Minibinder mutations against an Oligoflexus response regulator

The target was a response regulator from Oligoflexus.

Target sequence: MFIEKPYKIALIDDDPLILSLMNQAISRDKDVLPLAFQNPKEALVEIKNQKIRLVFLDINMPQMFGDDVLRECMKLKLGIQVYVVTGNGTMIISDRCFSLGARAILPKPLNIDDFRASVREGIDYLDRWNDHMGRSTARKPA

Starting minibinder sequence: MSKKKKSSPEEKSAIKKLQSLAIKSFYENKKISVDEVTAAYKKAIKDASPKDKAYLLEVFLLMLALVKDQ

This is the structural model for those sequences.
């Protein structure tokens, strides 16, 4: 199915300052619309309802198991790209996230260049998704 | 629920100073300079625990990138 711009991006972290800074870091891009969530259950509801395809998820949230968010996103089978943000990616945590379907893992402290590069990868993937769905009249070979 | 950190009063004060600068930039639409962000970060990290240093570095790097984008 075609995914209309602006591409909605879920930012999930229980720290409101981090969410505000991440939002501000990418809000200048008119092709994306960041949506910030401190509550992972609320994020899941909105991911389903607002056709969110790109998710940045802090797995280090003490009252919520971040892999449940990841697992629920993958169950939808909508090509949702989940980037996991973690304070120190041990081999066990990384292996679990990748086995659940995480697109990539971003270490904390979050590097702005890495974050923006991941958002860029997500945008490029969604652009190719739209081209594959036969939207372009001047489609180029993959 | 949201996370709960058991920081010392001094660490909370240092974190709050950096947070206040970010709030002024973001919420009040006020420009802040690289020097202001750097000074606030240096003050905040001086007495920070090792755990809070990682958090403060993350906040600093994000704020610095946003200031440079102005």
């Amino acid at each position: 199915m075609f995914i209309e711009k602006p591409y909605k991006i879920a930012l999930i972290d229980d720290d409101p300052l981090i969410l505000s800074l991440m939002n501000q870091a990418i809000s200048r891009d008119k092709d994306v619309l960041p949506l910030a969530f401190q509550n992972p259950k609320e994020a899941l509801v909105e991911i389903k309802n607002q056709k969110i395809r790109l998710v940045f998820l802090d797995i280090n949230m003490p009252q919520m198991f971040g892999d449940d968010v990841l697992r629920e996103c993958m169950k939808l089978k909508l090509g949702i790209q989940v980037y996991v943000v973690t304070g120190n990616g041990t081999m066990i945590i990384s292996d679990r996230c990748f086995s659940l379907g995480a697109r990539a893992i971003l270490p904390k402290p979050l590097n702005i260049d890495d974050f923006r590069a991941s958002v860029r990868e997500g945008i490029d993937y969604l652009d190719r998704w739209n081209d594959h769905m036969g939207r372009s009249t001047a489609r180029k070979p993959a | 629920m949201s996370k709960k950190k058991k920081s010392s009063p001094e660490e909370k004060s240092a974190i709050k100073k950096l947070q206040s600068l970010a709030i002024k930039s973001f919420y009040e639409n006020k420009k802040i300079s690289v020097d202001e962000v750097t000074a606030a970060y240096k003050k905040a990290i001086k007495d920070a625990s090792p755990k809070d240093k990682a958090y403060l570095l993350e906040v600093f790097l994000l704020m610095l990138a946003l200031v440079k984008d102005q």

All structures and changes in binding described here were predicted by computation, and none was measured.

The first mutant carried K3V+D69L, in a loop and in helix 3 of the binder, respectively. The starting design, which served as the first reference, could not be placed reliably on the target, so neither old residue had known contacts. Modeling suggested that K3V+D69L left binding about the same as the reference's. The mutant's placement was just as uncertain, and the mutations were not kept.

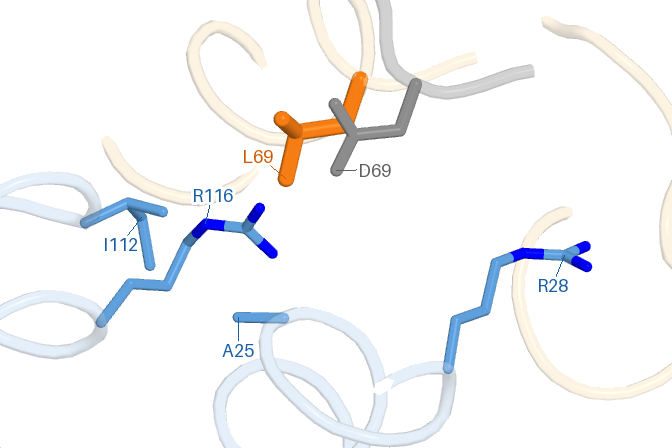
Binder mutation D69L is shown with the old side chain in gray, the new one in orange, and target residues A25, R28, I112 and R116 in blue. These views use one predicted model apiece and draw its polar contacts as dashes; some don't hold up in repeat predictions, and the text doesn't count them.

A65F put an aromatic ring in place of a helix 3 alanine whose contacts were likewise unknown. The mutant was predicted to be a worse binder than the reference. It had no dependable position on the target, so contacts could not explain the loss, and the starting design remained the reference.

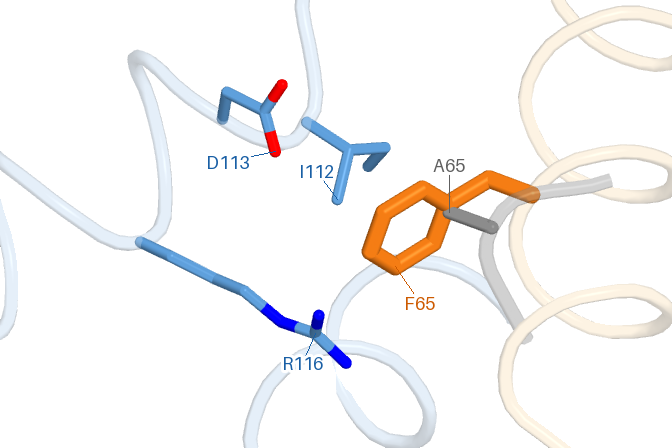
Binder mutation A65F is shown with target residues I112, D113 and R116.

A22T+E58H+L61S changed one residue in helix 1 and two in helix 3, none with an established partner on the target. In the predictions, the binder bearing these mutations outperformed the reference, and it became the new reference. It also took up a defined position. Binder T22 lay against target L17 and L21, while binder H58 rested on target I18, K108, P109 and L110. Both H58 and S61 of the binder hydrogen-bonded to the backbone of target L110. Pairing with that loop backbone plausibly anchored helix 3, although no single mutation could be given the credit.

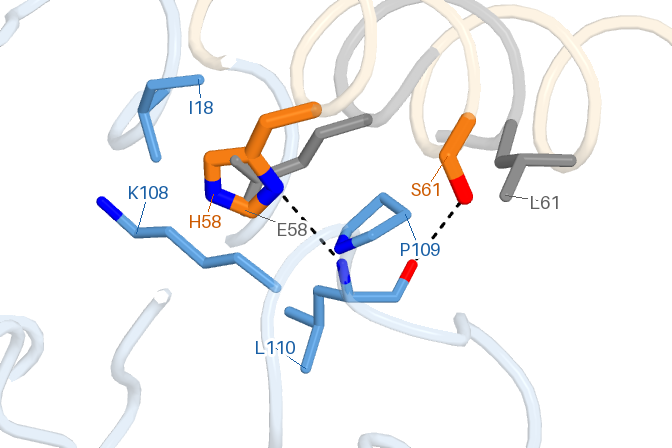
Binder mutations E58H+L61S are shown with target residues I18, K108, P109 and L110.

S25K+Y55R+A65F was made on this new background. Binder S25, in helix 1, had no consistent contact. In helix 3, Y55 hydrogen-bonded to target D15 and lay against D15 and I18, and A65 touched target I112. Binding was expected to be weaker than the reference's, and the mutant was dropped. Its position on the target was unresolved. Arginine may have been a poor substitute for the tyrosine ring despite the nearby acid, or phenylalanine may have crowded target I112.

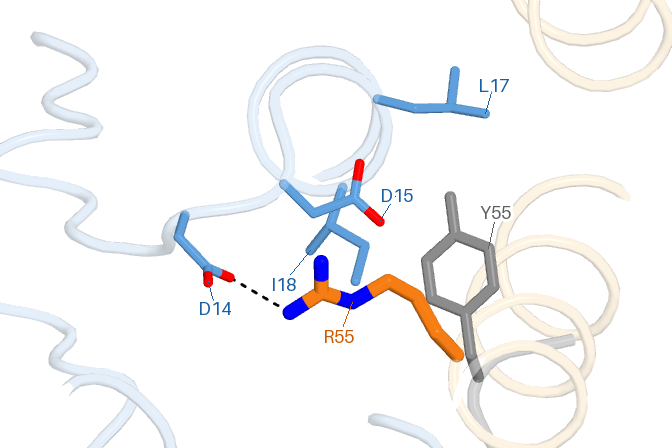
Binder mutation Y55R is shown with target residues D14, D15, L17 and I18.

L57E+H58N+K68E lay entirely in helix 3. Binder L57 had touched target P109, binder H58 had held the target's L110 backbone and the residues around it, and binder K68 had no lasting partner. The predicted strength of binding shrank sharply, and the reference stood. No reliable complex emerged. Asparagine can form hydrogen bonds but offers less packing surface than histidine, and glutamate is a poor match for a proline ring, so either could have contributed.

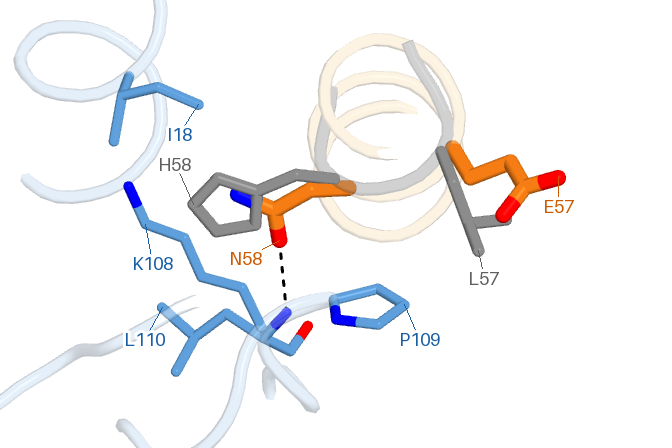
Binder mutations L57E+H58N are shown with target residues I18, K108, P109 and L110.

S61F replaced the helix 3 serine that hydrogen-bonded to the backbone of target L110. Modeling suggested that it loosened binding greatly relative to the reference, so serine was retained. The mutant no longer settled on the target. Phenylalanine has no hydroxyl to make that bond and needs much more room. Since the poorly placed starting design had leucine here, the position probably suited a small polar residue better than a bulky hydrophobic one.

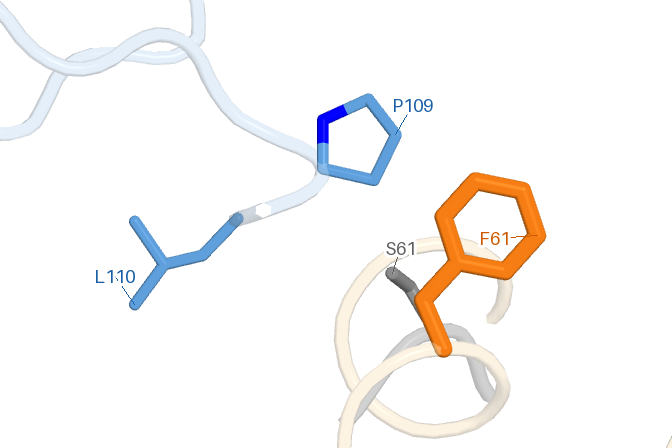
Binder mutation S61F is shown with target residues P109 and L110.

L57M+L62Y+D69N altered contacts along helix 3, where L57 met target P109, L62 sat among target I18, L21 and L110, and D69 formed a salt bridge with target R116. The mutant was computed to be a far worse binder than the reference and was set aside. Its contacts could not be assigned. Tyrosine may have been too large or polar for the leucine's hydrophobic site, and asparagine lacked the charge for a salt bridge, but these effects were not separated.

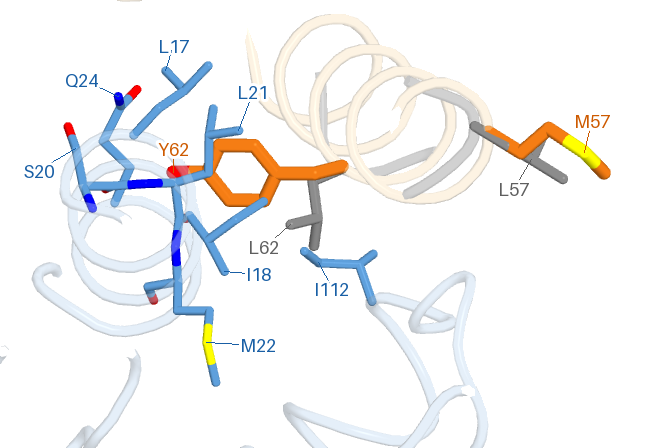
Binder mutations L57M+L62Y are overlaid on the earlier design's pose, with target residues including I18, L21, M22 and I112.

F26W+L57F+L66I exchanged three hydrophobic residues. F26 in helix 1 had touched target Q24, while in helix 3 L57 had touched target P109 and L66 had covered target L21, Q24 and A25. The binder bearing these mutations underperformed the reference in the predictions and was not kept. W26 reached target N23, Q24 and S27, F57 stayed on target P109, and I66 kept target L21 and Q24 but lost A25. New hydrogen bonds joined binder S25 to target Q24 and the backbone of binder D69 to target R28, but the one from binder S61 to target L110 disappeared. The larger rings may have shifted the binder away from that loop.

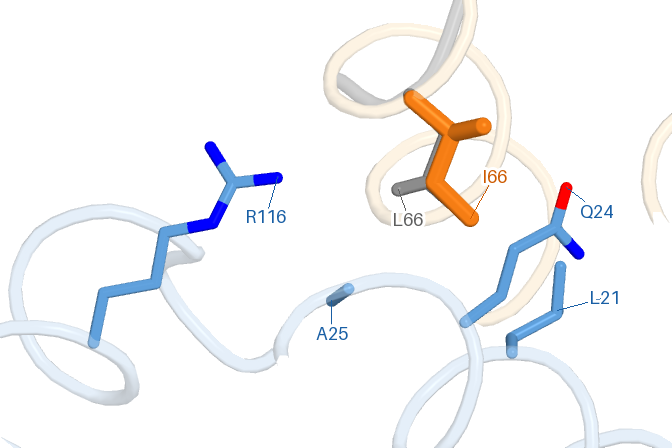
Binder mutation L66I is shown with target residues L21, Q24, A25 and R116.

Q19G+M63H+A65S changed Q19 in helix 1, which leaned on target L17, and M63 and A65 in helix 3, which met target L21 and I112, respectively. Binding was expected to be much weaker than the reference's, and the mutations were discarded. The binding geometry became uncertain. Polar side chains facing hydrophobic target residues were one plausible cause. Another was glycine, which removed a contacting side chain and tends to destabilize helices.

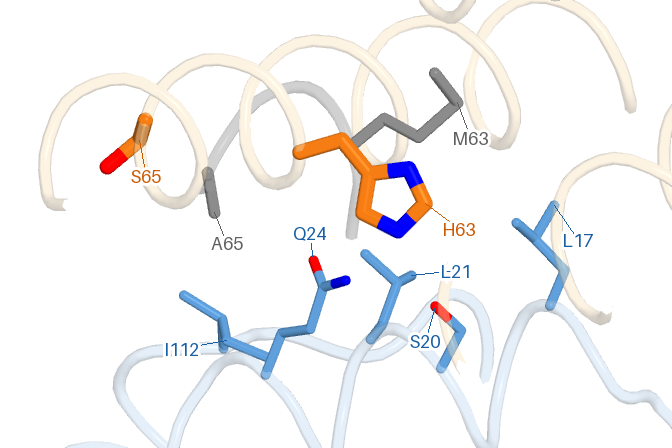
Binder mutations M63H+A65S are shown with target residues L17, S20, L21, Q24 and I112.

Y55V+D69H replaced the helix 3 tyrosine that contacted target D15 and I18 and the aspartate paired with target R116. The computed strength of binding fell steeply, leaving the reference in place. The mutant could not be positioned with confidence. Valine cannot make the tyrosine's hydrogen bond and histidine offers arginine no negative charge, so the helix may have lost polar attachments at two widely spaced points.

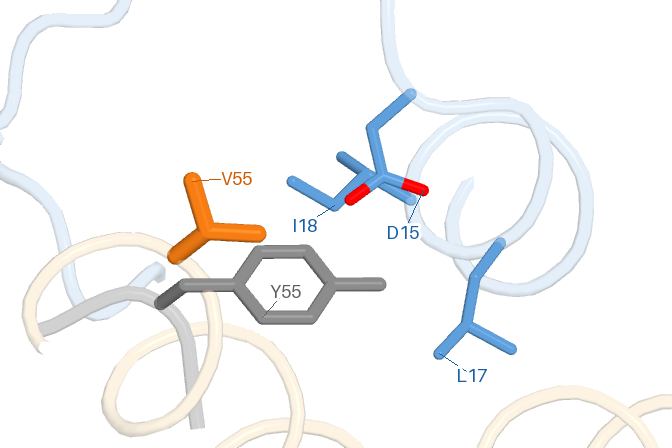
Binder mutation Y55V is shown with target residues D15, L17 and I18.

F26I+L57A put smaller side chains in helix 1, where F26 touched target Q24, and in helix 3, where L57 touched target P109. The modeled complex suggested that the pair tightened binding relative to the reference, and this mutant became the reference. I26 lay against target S20, L21 and Q24, and A57 still reached target P109. The branched isoleucine probably fitted the target helix better than an aromatic ring, and a methyl group seemed sufficient beside the proline. Neither mutation was tested alone.

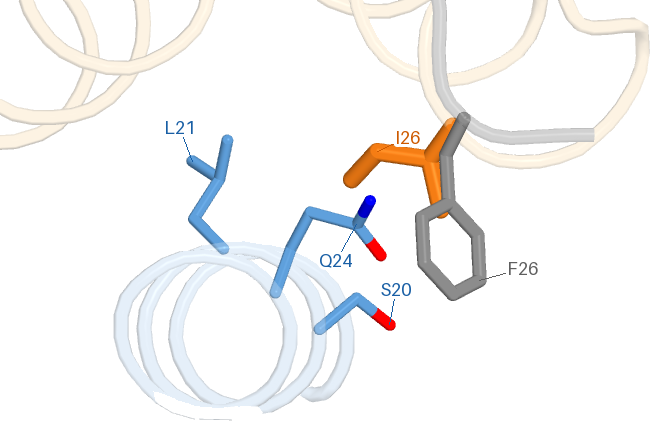
Binder mutation F26I is shown with target residues S20, L21 and Q24.

V59Y enlarged a helix 3 residue that had touched only target L17. The mutant was predicted to be a far better binder than the reference and took its place. Y59 spread across target L17, I18 and L21, and binder Y27 gained contact with target S20. Binder T22, H58 and L62 lost their contacts with target L17, I18 and L110, respectively. The ring probably covered the hydrophobic face of the target helix well enough to outweigh those losses.

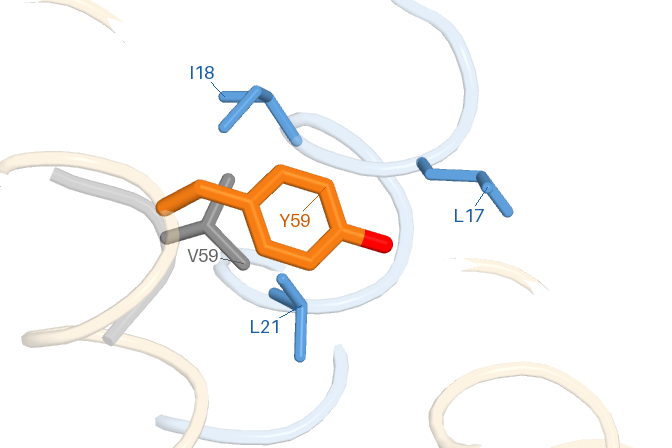
Binder mutation V59Y is shown with target residues L17, I18 and L21.

Q19K added a positive charge in helix 1, where glutamine had rested on target L17. The binder bearing Q19K performed about like the reference in the predictions, and the mutation was not carried forward. K19 also rested on target L17. That contact probably depended on the methylene groups common to both side chains more than on their polar tips.

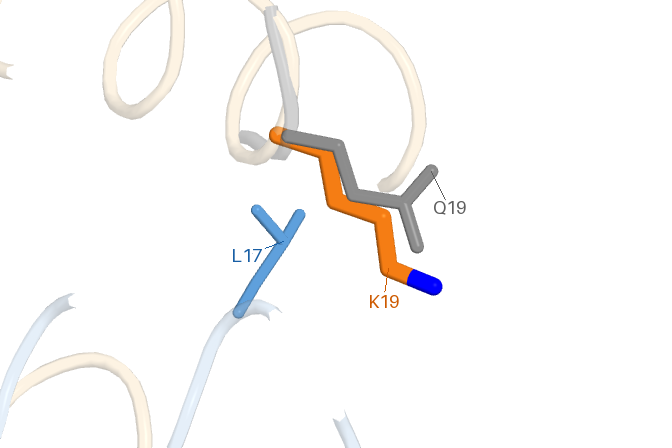
Binder mutation Q19K is shown with target residue L17.

Q19K+Y59V+D69E combined that lysine with two helix 3 mutations. In the reference, Q19 touched target L17, Y59 covered target L17, I18 and L21, and D69 paired with target R116. Binding was expected to be weaker than the reference's, and the mutant was dropped. E69 kept the salt bridge, but K19 only grazed target L17, and V59 reached nothing beyond that same leucine. The contacts displaced by V59Y returned, while binder L62 lost target I18 and M22 and binder M63 lost target L21. Removal of the tyrosine ring was the likeliest cause.

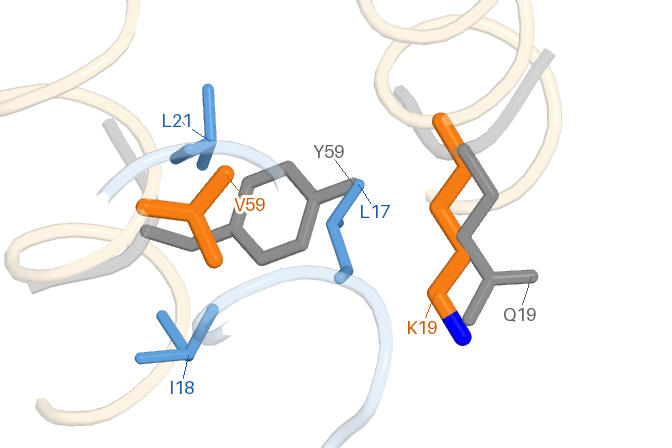
Binder mutations Q19K+Y59V are shown with target residues L17, I18 and L21.

Y59V+D69E left helix 1 alone, changing only the tyrosine on the target's hydrophobic patch and the aspartate paired with target R116. The predicted strength of binding shrank, and the reference was unchanged. E69 formed salt bridges with both R28 and R116 of the target. V59 again touched only target L17, and binder L62 again traded target I18 and M22 for L110. The added charge pairing apparently could not make up for the lost hydrophobic coverage.

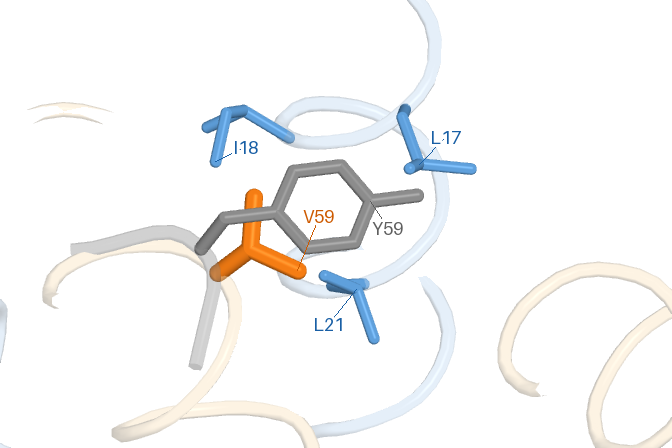
Binder mutation Y59V is shown with target residues L17, I18 and L21.

I32V+Y59V shortened a binder loop residue that had no regular target contact and replaced the tyrosine lying on target L17, I18 and L21. The modeled complex suggested that binding loosened greatly relative to the reference, and the mutations were not kept. V59 met only target L17, and binder T22, H58 and L62 regained their earlier contacts. The missing ring probably accounted for much of the loss, but the contacts did not explain why it was larger than in the other Y59V mutants.

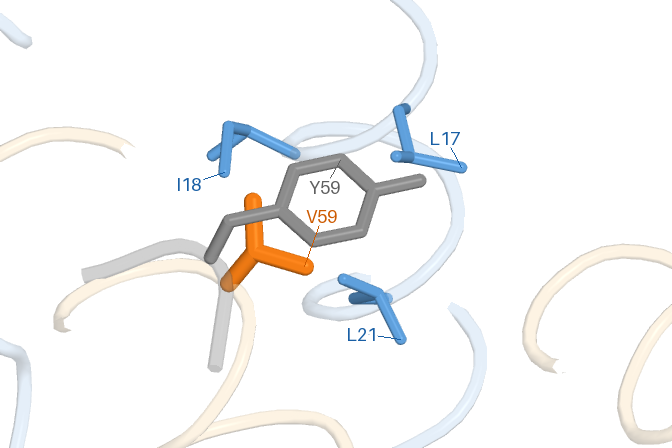
Binder mutation Y59V, from I32V+Y59V, is shown with target residues L17, I18 and L21.

The best design overall carried A22T+F26I+L57A+E58H+V59Y+L61S. It was predicted to bind far better than the starting design, with a confidently modeled interface.

Best design sequence: MSKKKKSSPEEKSAIKKLQSLTIKSIYENKKISVDEVTAAYKKAIKDASPKDKAYLAHYFSLMLALVKDQ

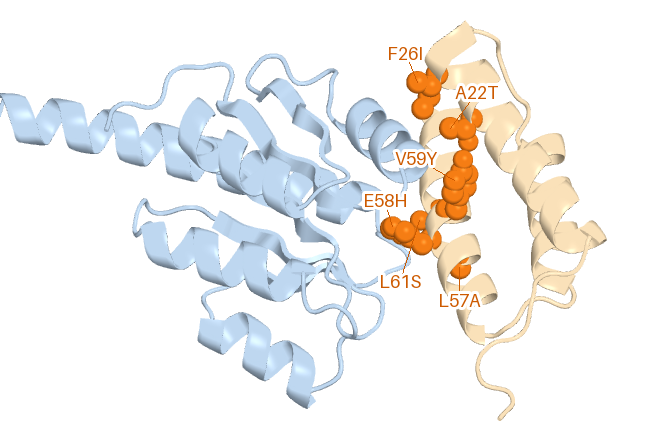
The whole final complex is shown with the target in pale blue, the binder in pale orange, and side chains that differ from the start as orange spheres.

The predictions favored a binder that covered the target's hydrophobic L17, I18 and L21 with helix 3, supported by helix 1. The clearest preference was for tyrosine over valine at binder position 59. Around it, binder L62, M63 and L66 supplied nonpolar surface, with T22 and the branched I26 also meeting target L21. At the target loop from K108 to L110, the favored design offered hydrogen bonds to the backbone through histidine at position 58 and a small serine at 61, with alanines at 57 and 65 against target P109 and I112. Binder Y55 and Y27 hydrogen-bonded to target D15 and S20, respectively, and either acid at position 69 could pair with target R116, though the value of these polar contacts was not isolated. Binder position 19 accepted glutamine or lysine.

The predictions argued most directly against valine at binder position 59 and phenylalanine at 61 or 65. On the weaker evidence of combined mutations, they also favored keeping H58, Y55 and the negative charge at 69, and avoiding glycine at 19 and more polar side chains at 57, 62, 63 and 65.